# A nanobody against an HK97 gp10 family phage protein

The target, an HK97 gp10 family phage protein from Archangiaceae: MPPRRNSRIRVKMKVDVRPLRLLRDNAQQVLRALDHPLRDAARLILDISLFFVPRGGAPGDPLNLADTAFLDGPFFNPERKSSTWTCGYAHPAAGAIHQGFHWGDALKPPPDFLRRATKGISRQLKKGVGTVLMQEIAKLTS

The starting nanobody binder: QVQLQESGGGLVQAGGSLRLSCAASGSVGRIDFMGWYRQAPGKQREFVAISGNGNNYYAGSVKGRFTISRDNAKNTVYLQMNSLEPEDTAVYYCNVFQALTRYWGQGTQVTVSA

This is the structural model for those sequences.
Amino acid sequence: MPPRRNSRIRVKMKVDVRPLRLLRDNAQQVLRALDHPLRDAARLILDISLFFVPRGGAPGDPLNLADTAFLDGPFFNPERKSSTWTCGYAHPAAGAIHQGFHWGDALKPPPDFLRRATKGISRQLKKGVGTVLMQEIAKLTS
Amino acid sequence: QVQLQESGGGLVQAGGSLRLSCAASGSVGRIDFMGWYRQAPGKQREFVAISGNGNNYYAGSVKGRFTISRDNAKNTVYLQMNSLEPEDTAVYYCNVFQALTRYWGQGTQVTVSA
């Protein structure tokens, strides 16, 4: 039988500029301005996520969770006027590790570490995207 | 545009302590995240610690030994490094994440001798 597909856990950061006409009508230019900022935010999410995982590997460990980290993007959707960056882990046990499991009397590792890391920067992420979009509005109205 | 100036690196024996500082200047408003990365010879740059949004985050390898702190009035971040081990030898880089932009310092060498 073929082996099971590797599990992936991931977070997506999506910016949709449809709600504001000026941005929507210039979507490619506007969304391109977010390429580096969103990549840097995705990297920060990955870095913070390592805080929530145990410092050592599971018993019998041949793989380090950090070594399976990935960062994909940008993915532009012209019809939806959106840009997406994705980050996460592609470890064979990533699903089980992310949800946690009991080891003796303790839950290990802490649950939902990618979601926790994303939440830790979500306010700054939203604010920073807003700042870039306002800068693009300023360019378009000058 | 943010300029970063690190200080506090040096040579110390294993078990010793060092305190790094990084001051941010230039066109700075509220700085979202300030932190530290390091790069050992022949290795990739790795996350050490970052402070922001009322929280401090540490890499597993330094948790319990290193403490990050900030002085927001001075736009300065500190890294107190205790119980240093030879494996902590690296160039330590200050990092600022501001308005979705990352800024890097030039680095300061930390060397821990056995």
């Amino acid at each position: 039988m073929p082996p099971r597909r590797n599990s992936r856990i991931r977070v997506k950061m999506k910016v949709d500029v449809r709600p504001l006409r000026l941005l929507r009508d210039n979507a490619q230019q506007v969304l391109r301005a977010l390429d580096h900022p969103l990549r840097d935010a995705a990297r920060l999410i990955l870095d913070i996520s390592l805080f929530f995982v145990p410092r050592g590997g599971a018993p019998g460990d041949p793989l380090n969770l950090a070594d399976t980290a990935f960062l994909d993007g940008p993915f532009f959707n012209p019809e939806r006027k959106s840009s997406t960056w994705t980050c996460g882990y592609a470890h064979p046990a990533a699903g089980a590790i992310h949800q946690g499991f009991h080891w003796g009397d303790a839950l290990k590792p802490p649950p939902d570490f990618l979601r926790r890391a994303t939440k830790g920067i979500s306010r700054q992420l939203k604010k920073g995207v807003g700042t870039v979009l306002m800068q693009e509005i300023a360019k378009l109205t000058s | 545009q943010v300029q970063l100036q690190e200080s506090g690196g040096g040579l110390v024996q294993a078990g010793g302590s060092l305190r790094l500082s990084c001051a941010a200047s230039g066109s700075v408003g509220r700085i979202d995240f300030m932190g530290w990365y390091r790069q050992a010879p022949g290795k990739q740059r790795e996350f050490v610690a970052i402070s922001g949004n009322g929280n401090n985050y540490y890499a597993g390898s330094v948790k319990g030994r290193f403490t990050i702190s900030r002085d927001n009035a001075k736009n300065t971040v500190y890294l107190q490094m205790n119980s240093l081990e030879p494996e902590d030898t690296a160039v330590y880089y200050c990092n600022v994440f501001q308005a979705l932009t990352r800024y890097w310092g030039q680095g300061t060498q930390v060397t821990v001798s056995a």

The site is largely helical, spanning target Pro37 to Arg55 and Gly120 to Val132, and mixes hydrophobic and polar side chains. Residues are numbered sequentially along each chain, without an antibody scheme. All structures and binding changes here are computed, not measured.

## Binder Tyr57 and CDR3

Q: Suppose asparagine stands in place of Tyr57, in CDR2. Is this a poorer binder?

A: Yes, a far poorer one, by prediction. Tyrosine lies against target Ile48, Phe51 and Phe52, while the mutant has no reliable pose. A small amide probably cannot cover this hydrophobic patch.

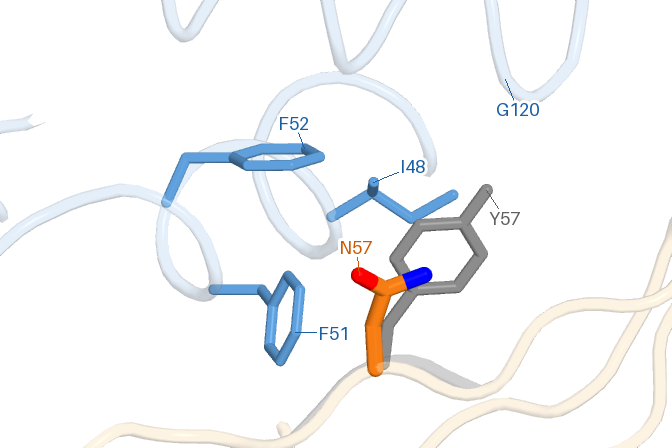
Asparagine in place of Tyr57, overlaid on the earlier pose, with the old side chain gray, the new orange, and target Ile48, Phe51 and Phe52 blue. Only one of the repeated predictions is pictured each time, with dashes for its possible hydrogen bonds; the text goes by what most predictions agree on, which may be fewer bonds.

Q: Valine in place of Tyr57, with tyrosine in place of CDR3's Phe97: good idea or bad?

A: Bad; predicted binding drops steeply. Phe97 originally touches target Asp40, Ala41 and Leu44. The mutant cannot be placed confidently, and neither substitution can be singled out.

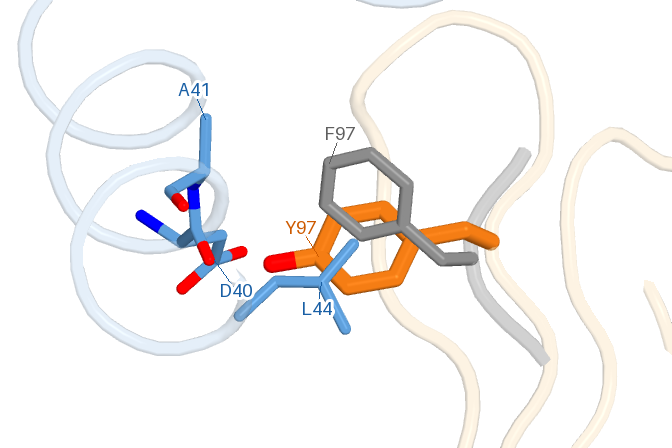
Tyrosine in place of Phe97, overlaid on the earlier pose, with target Asp40, Ala41 and Leu44.

Q: What happens with aspartate in place of Tyr57 and tryptophan in place of CDR3's Thr101?

A: Predicted affinity falls sharply, and the pose becomes uncertain. Thr101 only grazes target Asp40. A charge on the hydrophobic patch is a plausible cause, though tryptophan may contribute.

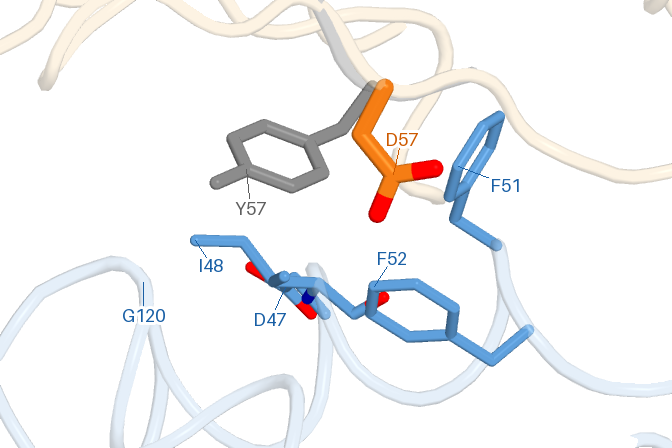
Aspartate in place of Tyr57, overlaid on the earlier pose, with target Ile48, Phe51 and Phe52.

Q: Leucine in place of Arg102, in CDR3: tighter, looser or the same?

A: About the same, as modelled. Arginine's salt bridge to target Asp47 goes, but leucine keeps contact with target Asp40 and adds a backbone hydrogen bond to it. Binder Ile50 also gains target Leu44. The bridge appears dispensable, and the starting design remains the running best.

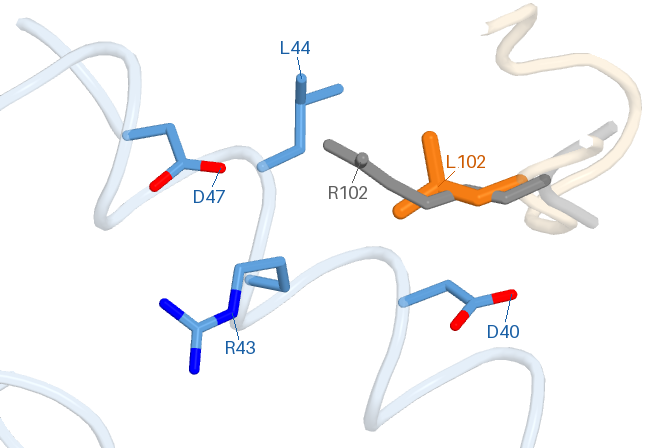
Leucine in place of Arg102, with target Asp40, Arg43, Leu44 and Asp47.

## CDR1 and the aromatic contacts

Q: Does the mutant with isoleucine in place of CDR1's Asp32 outperform the running best?

A: No, it is predicted to do far worse, with no dependable pose. Aspartate rests against target Gln124, a polar neighbour that may suit a hydrocarbon side chain poorly.

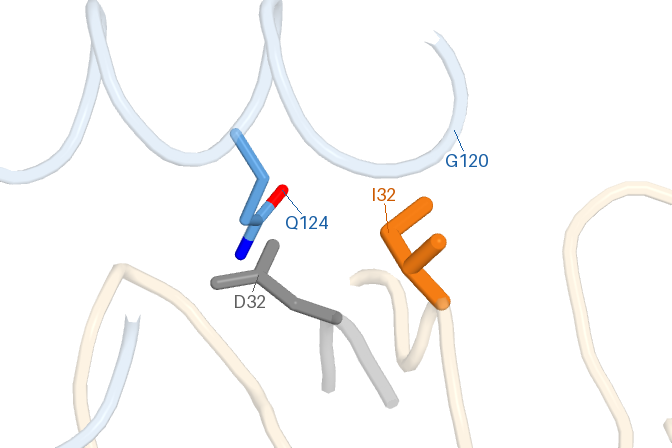
Isoleucine in place of Asp32, with target Gly120 and Gln124.

Q: Suppose tryptophan stands in place of Tyr58, in CDR2. Does binding suffer?

A: No, predicted binding improves. Both rings meet target Phe51, and the larger indole probably covers it more fully. This mutant becomes the running best.

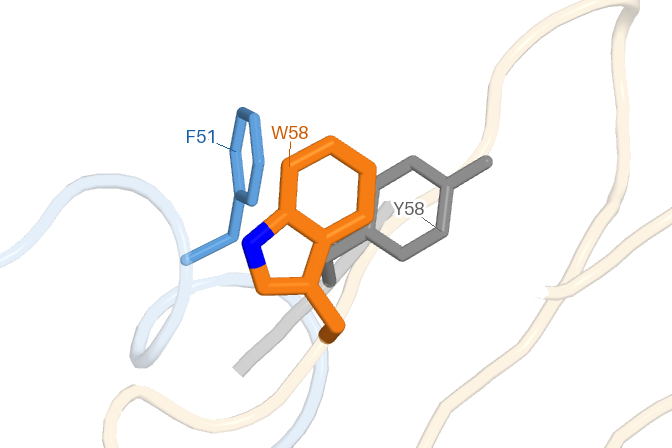
Tryptophan in place of Tyr58, with target Phe51.

Q: Methionine in place of CDR2's Asn53, with phenylalanine in place of Tyr57: good idea or bad?

A: Bad; computed binding drops. Phenylalanine keeps tyrosine's partners, but methionine loses asparagine's hydrogen bonds to target Gln124 and the Gly120 backbone. That loss may be responsible, although the missing tyrosine hydroxyl could also matter.

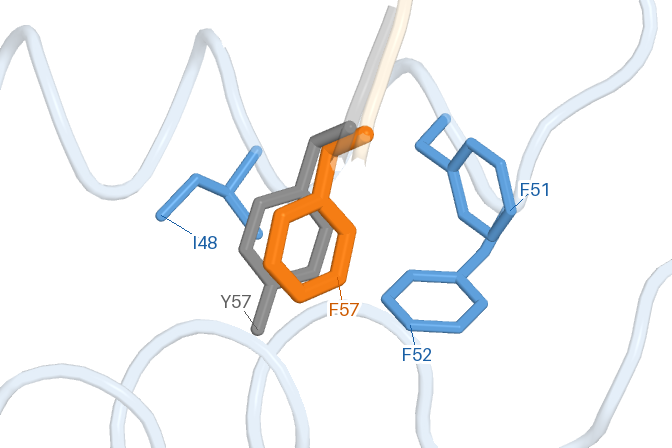
Phenylalanine in place of Tyr57, with target Ile48, Phe51 and Phe52.

Q: What happens with tyrosine in place of Phe97 on its own?

A: Predicted affinity falls. The ring keeps target Asp40 and Leu44 but loses Ala41, suggesting that the hydroxyl fits badly. Binder Arg30 also approaches target Lys127, a like charge.

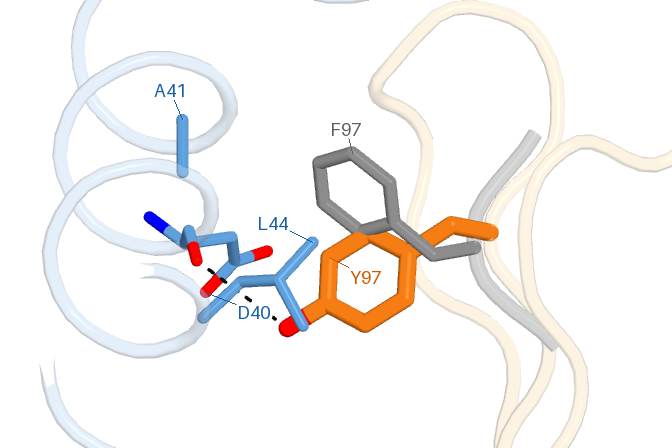
Tyrosine in place of Phe97, with target Asp40, Ala41 and Leu44.

Q: What is the verdict on arginine in place of Tyr57?

A: Much looser, by prediction, and without a trustworthy pose. Arginine is long, but its flexible, charged side chain seems a poor replacement for a ring against target Ile48, Phe51 and Phe52.

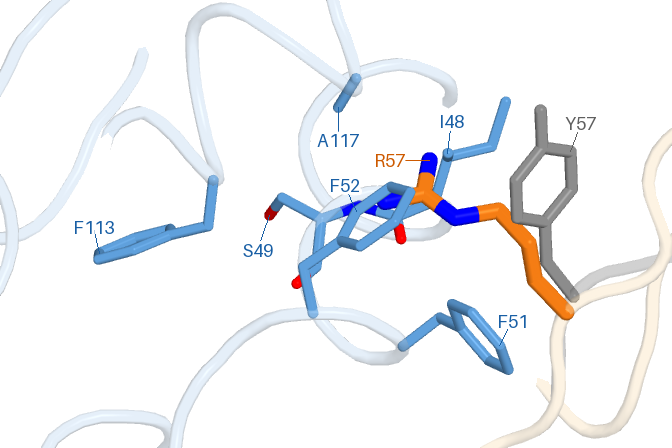
Arginine in place of Tyr57, overlaid on the earlier pose, with target residues including Ile48, Phe51 and Phe52.

## CDR3 and the loop glycines

Q: Does proline in place of CDR3's Leu100 outperform the running best?

A: No, it underperforms in the model. Leucine reaches target Pro37, Leu125, Gly128 and Val129; proline gives up Leu125 and Val129 while gaining Val132. Despite new contacts elsewhere, binder Phe97 loses target Asp40 and Ala41, so the short, rigid proline may also distort the loop.

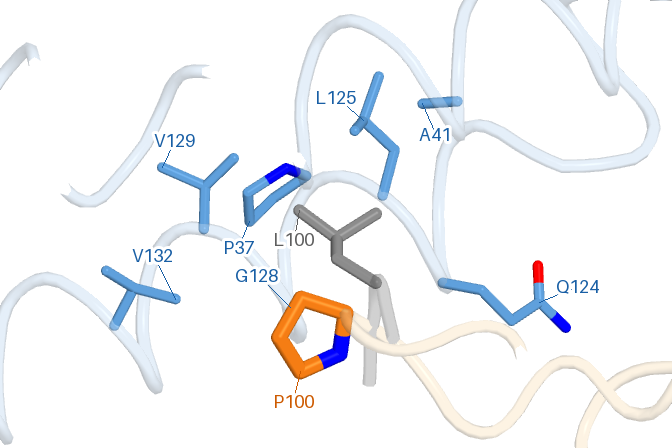
Proline in place of Leu100, with target Pro37, Leu125, Gly128, Val129 and Val132.

Q: Suppose aspartate stands in place of CDR1's Gly29, and alanine in place of CDR2's Gly52. Is this a poorer binder?

A: No, it is predicted to be about as good. Neither position holds a steady contact before or after. Binder Ile50 gains target Ile48, and binder Ala99 gains target Thr131, to no clear benefit. The pair is not kept.

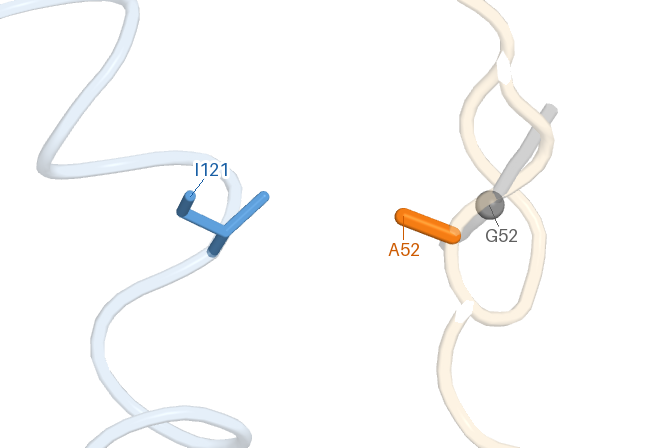
Alanine in place of Gly52, with target Ile121.

Q: Asparagine in place of Arg102: good idea or bad?

A: Good; predicted affinity rises, and this becomes the running best, retaining Trp58. The salt bridge to target Asp47 disappears and asparagine only brushes target Asp40, so the contacts do not explain the gain. Simply removing the charge seems insufficient, since leucine makes little difference here.

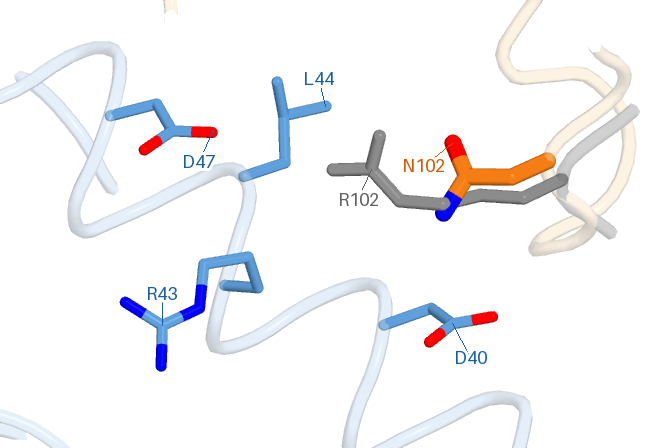
Asparagine in place of Arg102, with target Asp40, Arg43, Leu44 and Asp47.

## Along CDR2

Q: What happens with tyrosine in place of Asn53?

A: Computed affinity falls. The ring leans on target Gln124, but the hydrogen bonds to that residue and target Gly120 vanish. Bulk may be unwelcome here.

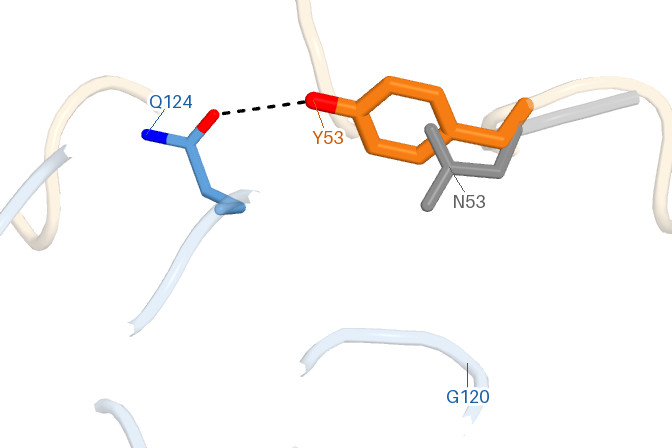
Tyrosine in place of Asn53, with target Gly120 and Gln124.

Q: Histidine in place of Tyr57: tighter, looser or the same?

A: Far looser, as modelled. Histidine still touches target Ile48, Phe51 and Phe52, so the contacts alone do not account for this. Its smaller, more polar ring presumably buries the patch less favorably.

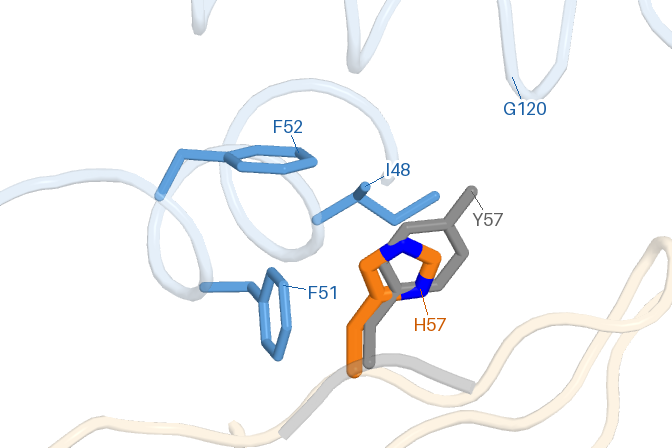
Histidine in place of Tyr57, with target Ile48, Phe51 and Phe52.

Q: Does asparagine in place of Ile50, with tyrosine in place of Asn53, outperform the running best?

A: No, it is predicted to underperform. Isoleucine lightly touches target Leu44 and Ile48, and its replacement grazes only Leu44. Tyrosine again forfeits the hydrogen bonds. Because tyrosine is already unfavorable alone, the effect at position 50 is unclear.

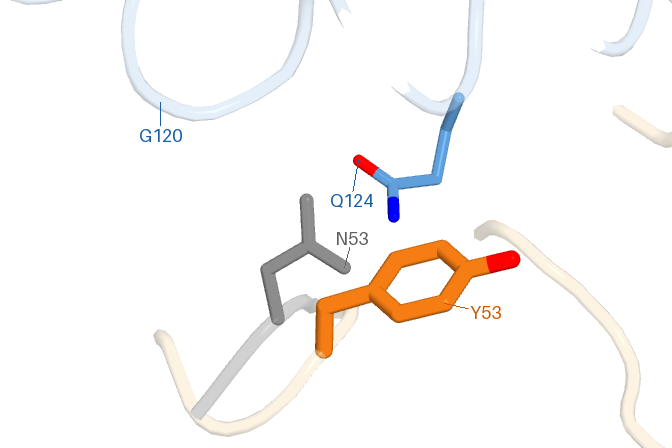
Tyrosine in place of Asn53, with target Gly120 and Gln124.

Q: Suppose isoleucine stands in place of Asn56. Does binding weaken?

A: No, predicted binding holds steady. Either side chain merely skims target Phe51, probably too lightly for its chemistry to matter. The running best stands.

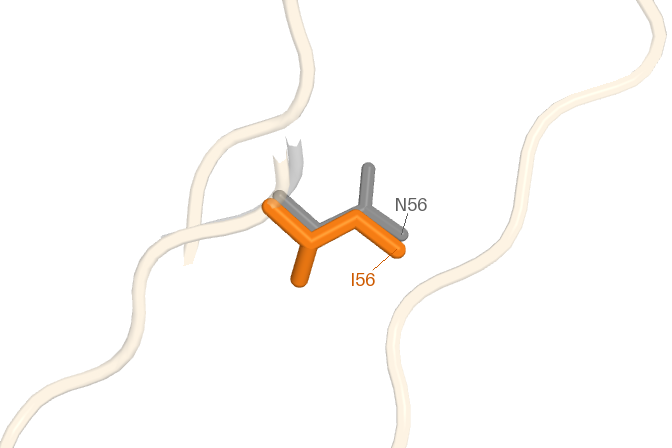
Isoleucine in place of Asn56, with no target residue close enough to draw.

Q: Alanine in place of Gly52, with aspartate in place of Asn53: good idea or bad?

A: Good; predicted affinity rises, and both are kept. Aspartate loses asparagine's hydrogen bonds, but position 52, previously without steady contact, now bonds to target Gln124 through its backbone. Binder Asp32 gains a salt bridge to target Lys127, while binder Phe33 and Ala99 reach target Leu125 and Thr131, respectively. The loops may have resettled, but neither substitution is tested alone, so the credit belongs to the pair.

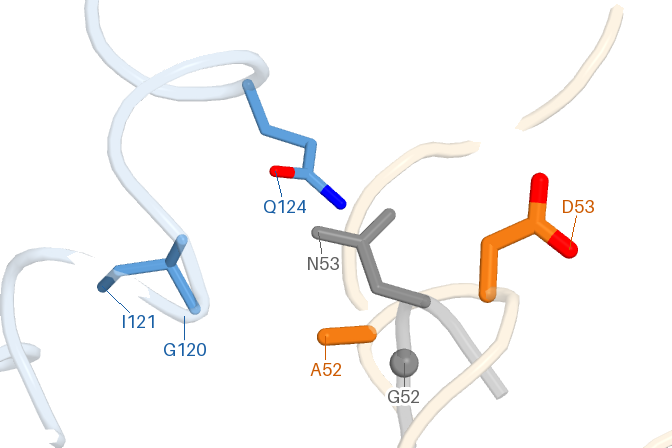
Alanine in place of Gly52 and aspartate in place of Asn53, with target Gly120, Ile121 and Gln124.

## The whole interface

The overall best carries Ala52, Asp53, Trp58 and Asn102. It is predicted to bind far better than the start, with a confidently modelled interface.

Its sequence: QVQLQESGGGLVQAGGSLRLSCAASGSVGRIDFMGWYRQAPGKQREFVAISADGNNYWAGSVKGRFTISRDNAKNTVYLQMNSLEPEDTAVYYCNVFQALTNYWGQGTQVTVSA

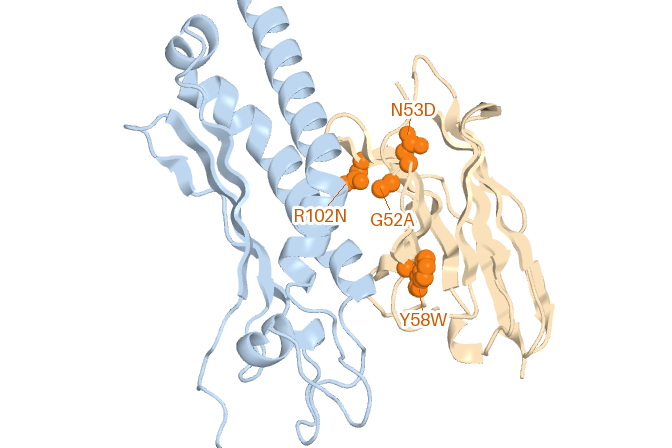
The final complex, with the target pale blue, the binder pale orange and the changed side chains as orange spheres.

The predictions favor large aromatic side chains on the target's hydrophobic patch: binder Tyr57 against target Ile48, Phe51 and Ile121, and binder Trp58 against target Phe51. In CDR3 they favor Phe97 against target Asp40, Ala41 and Leu44, and Leu100 against target Pro37, Gly128, Val129 and Val132. Binder Phe33 adds hydrophobic packing, and framework Tyr37 and Phe47 meet target Asp47, though these three are never varied.

Around target Gln124 and Lys127, the preference is for compact residues: binder Asp32, and Ala52 together with Asp53. At binder position 102, asparagine is favored over a salt-bridging arginine.

On these predictions, a binder should avoid smaller polar or charged residues at 57, as well as arginine there, isoleucine at 32, a bulky ring at 53, a hydroxyl on the ring at 97 and proline at 100.